User: The target is the sulfurtransferase TusA from Pseudomonadota: MTEHLLDARGLTCPLPILRARKQLKLLEAGQCLTVLATDPSARRDFPSFCAQTGQRLVEESCDADGVLRFVIEKGA

The starting antibody Fv, numbered sequentially along each chain, is: VH: QVQLVQSGAEVAKPGTSVKLSCKASGYTLDDYLIQWVKQRPGQGLEWIGTIFPEDGYIGYAQKFQGKATLTADKSSKTVYMHLSSLASEDSAVYYCARSSIYGDLSFDYWGQGTSVTVSS VL: DIVMTQSHLSMSTSLGDPVSITCKASQDIRSALAWYQQKPGQSPRRLIYSASSRDIGVPDRFTGSGAGTDFTFTISSVQAEDLAVYYCQQAYKMPLTFGGGTKLEIK

Predicted complex (target, then binder):
């Protein structure tokens, strides 16, 4: 049971990022947070957030319903 | 009992600056945005910007870029708004209010407001 | 920016009568709409959030409805203490924007 999930569907900037930051603070390095989002801004915001904060963006995908999925590995 | 207590009324000369404060009590800051709103006499409400004191996120309405600067001091549970280059159109009541990051972006508690008067 | 329009600047009503105030968003904001009451000389007070959820301590006569772009705030039986300006606000995305306000007056 190592999966951590943030369901941020229906939320808009800045809420998905702020909630993700809060959850990542509780994780140890190497643990992953999965984020679900529907705000188009998330496509830019999560890669930028990971680059700026030293987190690794392991996965970025979009399903048939337009739901964005990000898998973020907590950095050191 | 959640409270947002704002600093007292300001009278300032044109071209100067003022720093307003908003002190939070009765809750922990770490899950809340502080919003700032302007209301000119007899006018409606105008959003200035927001700050997330927990990690320093700040967003401004375009109109207030360069006019307003938001800062926070987590240890004193206080948020500040600096208004620069004051002009007559800056005369208004300024409110702080809060939003939960686990809700929508509406404002559940408001400060009492701070009146700023820019004397001619 | 999402423009919020309250089509009436003021409305007159009689004590005990219902009144409805409308608010239109320039784009779909889902149900992310709040209604505020501002009495003279006071701070705004949130009455309704998420279009239809009543805040704690708000009397049952205040209701909100709508979704998408069209929203309505209703006072089922106007009381003297309801004399105020009512603002809608989209709480959907930044920049946050308010309607122009509707002043409620009693005939």
């Amino acid at each position: 049971m190592t999966e951590h999930l943030l369901d941020a569907r229906g939320l808009t900037c800045p809420l998905p990022i702020l909630r993700a930051r809060k959850q990542l603070k509780l994780l140890e390095a190497g643990q992953c947070l999965t984020v679900l989002a529907t705000d188009p801004s998330a496509r830019r915001d999560f890669p930028s957030f990971c680059a700026q904060t030293g987190q690794r963006l392991v996965e970025e995908s979009c399903d048939a319903d337009g739901v964005l999925r990000f898998v973020i590995e907590k950095g050191a | 009992q959640v409270q947002l207590v704002q600093s007292g009324a300001e009278v300032a000369k044109p071209g100067t600056s003022v720093k307003l404060s908003c002190k939070a009590s009765g809750y922990t800051l770490d899950d809340y945005l502080i919003q700032w709103v302007k209301q000119r006499p007899g006018q409606g409400l105008e959003w200035i910007g927001t700050i997330f004191p927990e990690d320093g996120y700040i967003g401004y309405a375009q109109k207030f870029q360069g006019k307003a600067t938001l800062t926070a001091d987590k240890s004193s549970k206080t948020v500040y708004m600096h208004l620069s280059s004051l002009a007559s159109e800056d005369s208004a009541v300024y409110y702080c209010a809060r939003s939960s990051i686990y809700g929508d972006l509406s404002f559940d508690y408001w400060g009492q407001g701070t009146s700023v008067t820019v004397s001619s | 920016d999402i423009v919020m329009t309250q089509s009436h600047l003021s409305m007159s009503t009689s004590l005990g009568d219902p009144v409805s105030i409308t608010c239109k968003a320039s784009q779909d904001i889902r149900s992310a709409l709040a209604w505020y009451q501002q009495k003279p000389g006071q701070s705004p007070r949130r009455l309704i959030y998420s279009a239809s959820s009543r805040d704690i301590g708000v009397p049952d006569r205040f209701t909100g409805s709508g979704a998408g772009t069209d929203f309505t705030f209703t006072i089922s039986s106007v009381q003297a203490e309801d004399l105020a300006v009512y603002y809608c606000q989209q709480a959907y995305k930044m920049p946050l924007t308010f309607g122009g306000g509707t002043k409620l007056e009693i005939k």

Advisor: All structures and outcomes here come from computational prediction, not from measurement.

User: The first candidate is heavy L33E, in CDR-H1, where the leucine rests against target L18. How does it fare?

Advisor: It is predicted to be deleterious. The glutamate still meets L18, and light R30 gains a hydrogen bond to the target's G10 backbone. Putting a charge against a hydrophobic side chain probably costs more than that bond returns.

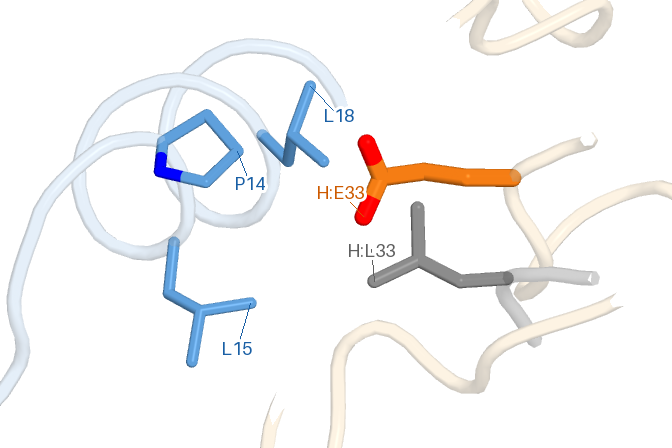
Heavy L33E near target P14, L15 and L18, with the old side chain gray, the new one orange and target residues blue. Dashes in these pictures mark polar contacts in a single prediction; the discussion ignores those that don't recur across predictions.

User: Light Y92, in CDR-L3, touches target T12 and makes a backbone hydrogen bond with it. What about Y92F?

Advisor: The prediction is neutral, so the starting design remains the incumbent. Phenylalanine keeps both interactions, and the bond from light R30 to target G10 appears again. The tyrosine hydroxyl seems dispensable.

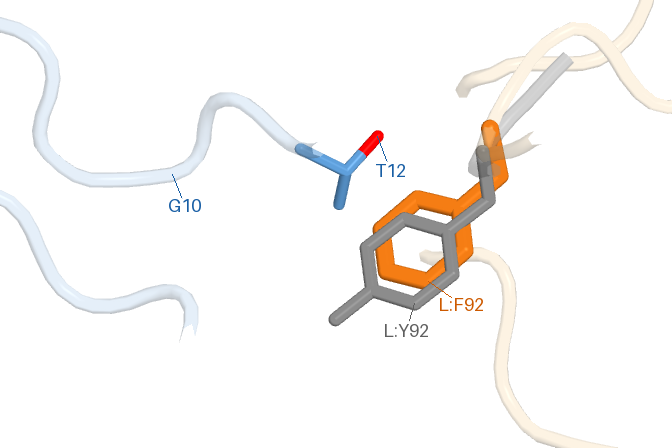
Light Y92F with target G10 and T12.

User: In CDR-H3, heavy Y102 lies against target R19. What does Y102Q do?

Advisor: Predicted binding is essentially unchanged. Heavy Q102 and G103 form backbone hydrogen bonds with R19, and heavy D31 settles against target K22. Meanwhile, heavy D30 loses its backbone bond to K22 and heavy Y57 leaves target L18. The gains and losses may cancel.

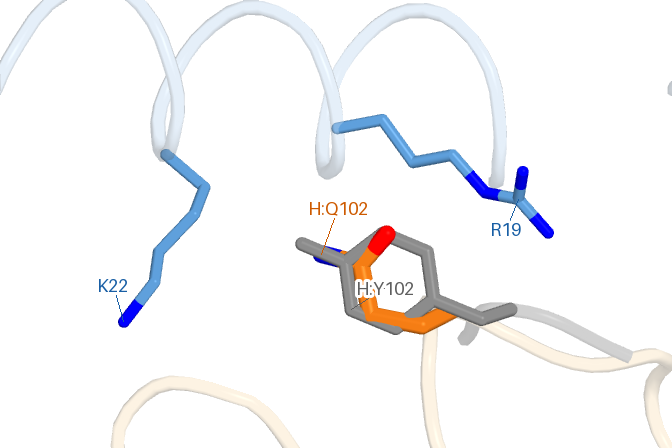
Heavy Y102Q with target R19 and K22.

User: Its neighbor, heavy I101, contacts target L18 and has a backbone hydrogen bond with target R19. And I101K?

Advisor: This is predicted to impair binding severely. No reliable bound arrangement emerges, so there are no contacts to interpret. Plausibly, lysine suits neither the nonpolar L18 nor the positive charges nearby.

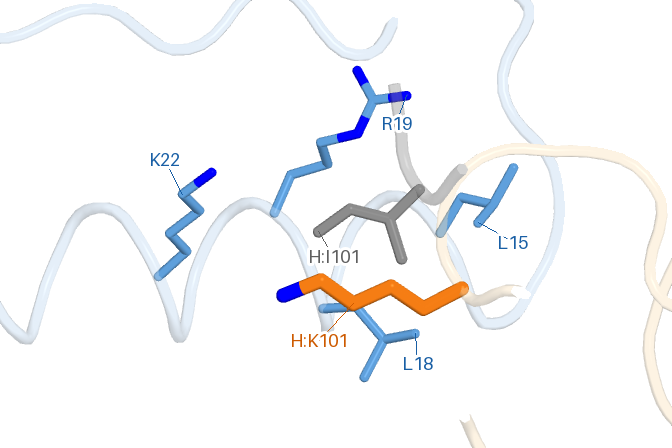
Heavy I101K with target L15, L18, R19 and K22.

User: Further along that loop, heavy L105 sits against target L15. How does L105D compare?

Advisor: It is predicted to be deleterious. Aspartate hardly reaches L15, and a short, charged side chain is probably a poor substitute in a contact between two leucines.

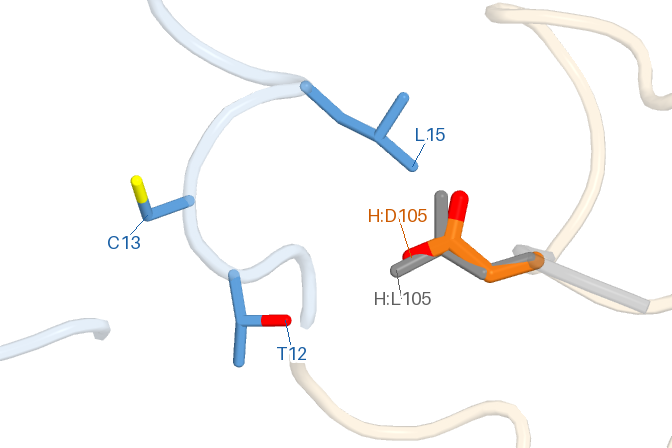
Heavy L105D with target T12, C13 and L15.

User: Heavy F52, in CDR-H2, also leans on target L18. What happens with F52W?

Advisor: The mutation comes out neutral in the prediction. Tryptophan spreads across target L18, R21 and K22, and light R30 bonds to target G10, while heavy D30 loses its backbone bond to K22. A larger ring apparently fits without a net benefit.

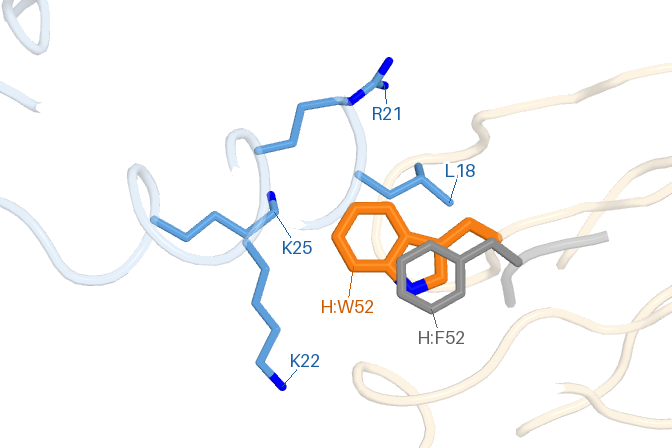
Heavy F52W with target L18, R21, K22 and K25.

User: Back at light Y92, with its contact and backbone bond to target T12, what about Y92H?

Advisor: This too is predicted to be neutral. Histidine preserves both interactions. Three different rings behave alike here, which suggests that the backbone bond matters more than the choice of ring.

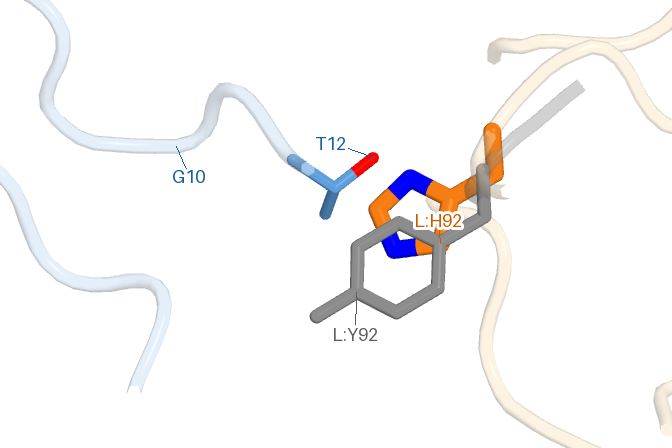
Light Y92H with target G10 and T12.

User: Heavy I101V shortens the side chain that meets target L18, at the residue bonded to target R19. What follows?

Advisor: It is predicted to impair binding. Valine keeps both interactions, heavy Y102 now touches target K22, and heavy G103 gains a backbone bond with R19. These contacts don't explain the decline, though valine may fill the space less snugly.

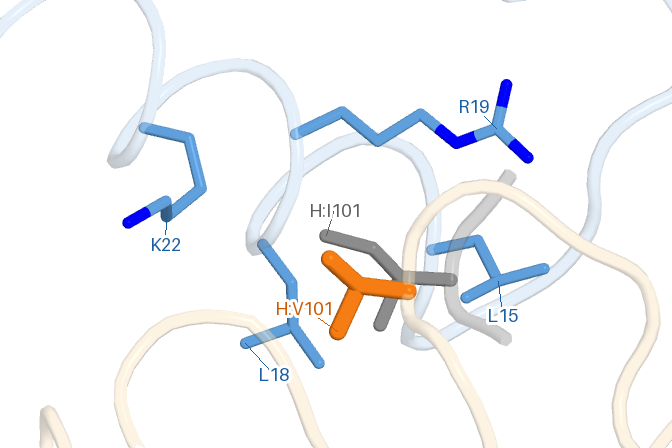
Heavy I101V with target L15, L18, R19 and K22.

User: And heavy F52L, replacing the ring that rests on target L18?

Advisor: The predicted effect is deleterious. Leucine still touches L18, but the salt bridge between heavy D30 and target K22 disappears. Since tryptophan is tolerated, a flat ring may matter more here than hydrophobicity alone.

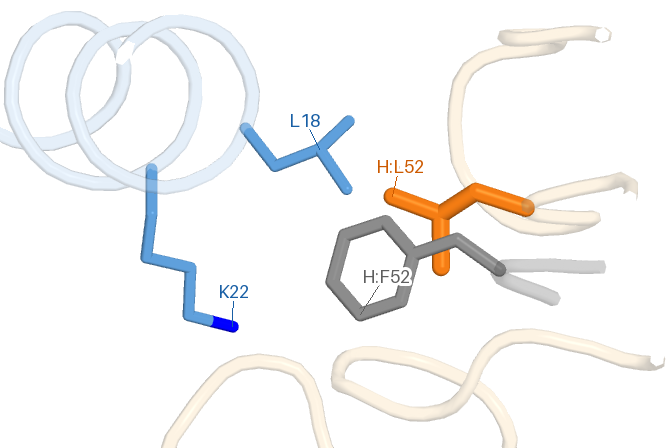
Heavy F52L with target L18 and K22.

User: What does heavy Y102K do, in place of the tyrosine against target R19?

Advisor: It is predicted to impair binding. As with glutamine, heavy positions 102 and 103 make backbone bonds with R19, heavy D30 loses its backbone bond to target K22, and heavy Y57 leaves target L18. Glutamine is neutral despite those changes, so the likely problem is the positive charge near R19 and K22.

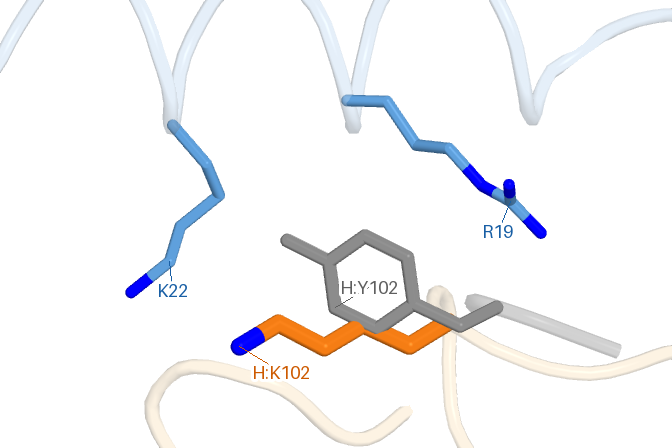
Heavy Y102K with target R19 and K22.

User: Heavy D55, in CDR-H2, lies against target R21 and forms a salt bridge with it. How does D55S fare?

Advisor: It is predicted to improve binding and becomes the incumbent. Serine keeps touching R21, heavy E54 takes over the salt bridge, and heavy G103 gains a backbone bond with target R19. Heavy D30 loses its bridge to target K22, and heavy Y57 leaves target L18. Two adjacent acids may be redundant, and removing one could ease repulsion within the loop.

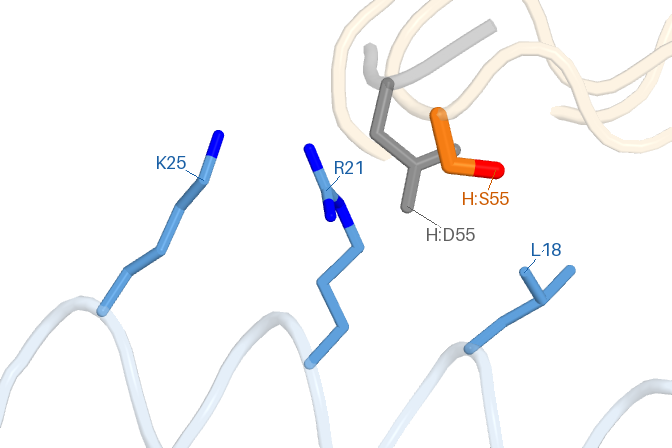
Heavy D55S with target L18, R21 and K25.

User: That new heavy S55 touches target R21. What about S55R?

Advisor: Against the incumbent it is predicted to be neutral, so serine stays. Arginine only grazes R21. Heavy D30 bridges to target K25, and heavy L33 and Y57 reach target P14 and C13, respectively. Heavy I101 loses a contact with target L15, and heavy G103 its bond with target R19. The earlier gain thus seems to come from removing aspartate rather than from serine itself.

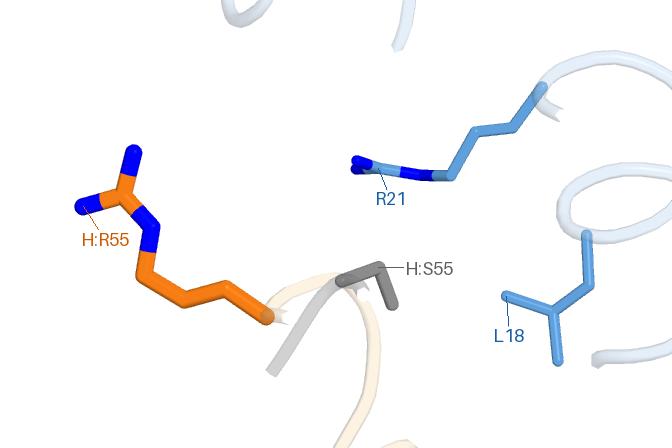
Heavy S55R with target L18 and R21.

User: In the incumbent, heavy Y102 both touches target R19 and has a backbone bond with it. What does Y102E do?

Advisor: It is predicted to be beneficial, and the incumbent becomes heavy D55S/Y102E. Glutamate keeps the backbone bond and adds a salt bridge to target K22. Heavy D31 gains contact with K22 as heavy I101 loses it, and heavy E54 adds a backbone bond with target R21. Although glutamine and lysine were tried in the starting design, the series suggests that this basic patch rewards negative charge.

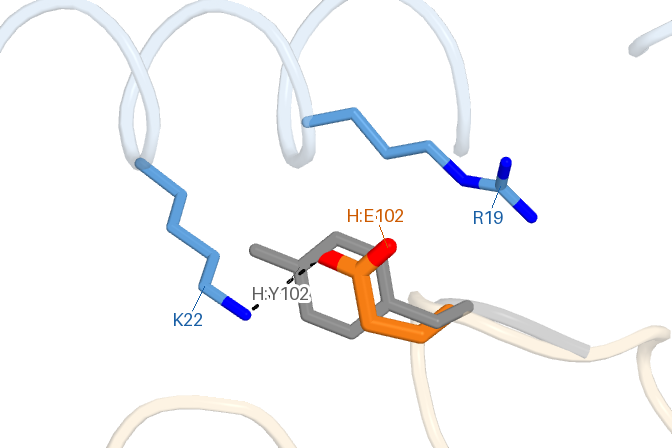
Heavy Y102E with target R19 and K22.

User: Heavy F52 still rests on target L18. How does F52H compare?

Advisor: Binding is predicted to improve, and this mutation joins the incumbent. Histidine stays on L18, heavy D30 bridges to target R21 and K25, and heavy L33 reaches target P14. Heavy E54 gives up its bridge and backbone bond to R21, and heavy D31 sits less closely against target K22. A smaller, more polar ring may suit a spot where L18 borders charged residues.

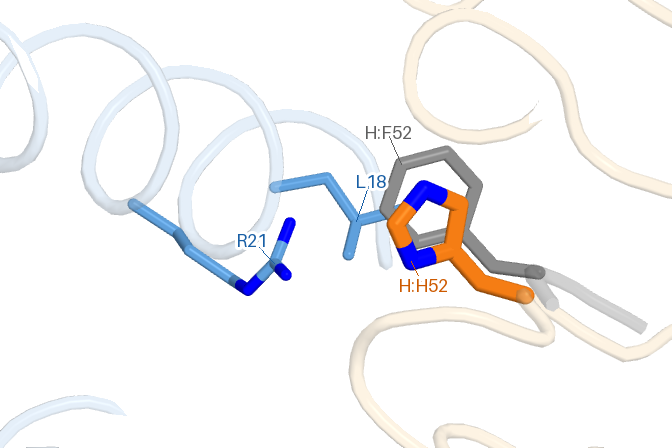
Heavy F52H with target L18 and R21.

User: What about heavy I101W, where isoleucine retains its contact with target L18 and backbone bond with target R19?

Advisor: It is predicted to be strongly deleterious, and the model finds no trustworthy complex. Tryptophan is probably too bulky. Together with lysine and valine, it points to a close fit for isoleucine.

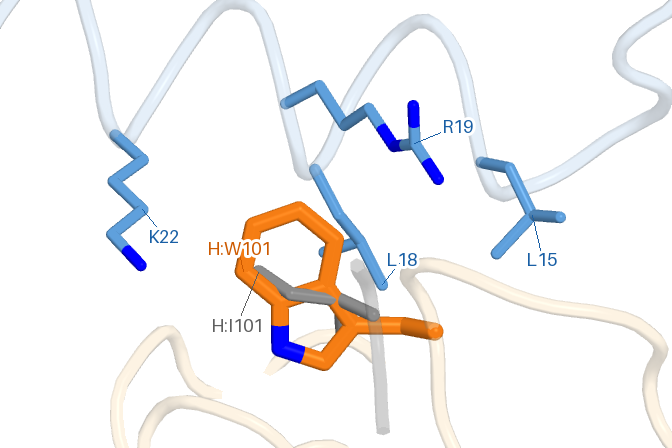
Heavy I101W with target L15, L18, R19 and K22.

User: Heavy E54, in CDR-H2, now only brushes target R21. What does E54D do?

Advisor: The prediction is neutral, so the incumbent stands. Aspartate forms salt bridges with target R21 and K25 and a backbone bond with R21, but heavy D30 loses its own bridge to R21. The acids may simply be trading a partner.

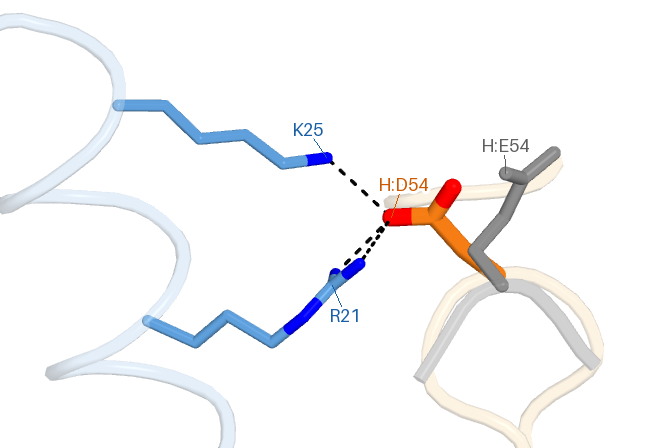
Heavy E54D with target R21 and K25.

User: Which design comes out best overall?

Advisor: Heavy F52H/D55S/Y102E, with the light chain unchanged. It is predicted to bind far better than the start, with a confidently modelled interface.

Its sequence is: VH: QVQLVQSGAEVAKPGTSVKLSCKASGYTLDDYLIQWVKQRPGQGLEWIGTIHPESGYIGYAQKFQGKATLTADKSSKTVYMHLSSLASEDSAVYYCARSSIEGDLSFDYWGQGTSVTVSS VL: DIVMTQSHLSMSTSLGDPVSITCKASQDIRSALAWYQQKPGQSPRRLIYSASSRDIGVPDRFTGSGAGTDFTFTISSVQAEDLAVYYCQQAYKMPLTFGGGTKLEIK

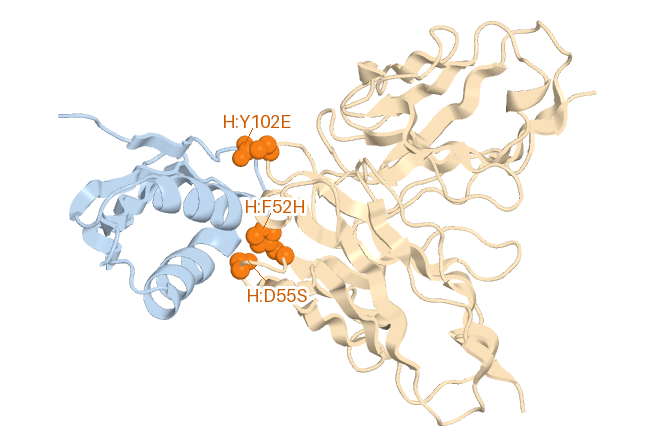
The whole final complex, with the target pale blue, the binder pale orange and the side chains that differ from the start as orange spheres.

User: What does this target want from a binder?

Advisor: The predictions favor nonpolar contacts on the target's helical L15 and L18, with well-placed acids around them. Heavy L33 and I101 cover L18, and heavy L105 covers L15. Heavy 52 also meets L18 and prefers a ring, with histidine the best tried.

Among the target's basic residues, R21 and K25 pair with heavy D30, and K22 with heavy D31 and E102, while R19 makes backbone bonds with heavy 101 to 103. Along the target's loop, heavy Y57 and light M94 cover C13 and P14, and light Y92 and K93 meet T12. Light 92 accepts each ring tried, heavy 54 either acid, and heavy 55 serine or arginine.

The predictions disfavor acids at heavy 33 and 105, leucine at heavy 52, lysine at heavy 102, keeping aspartate at heavy 55, and every replacement tried for heavy I101, especially lysine and tryptophan.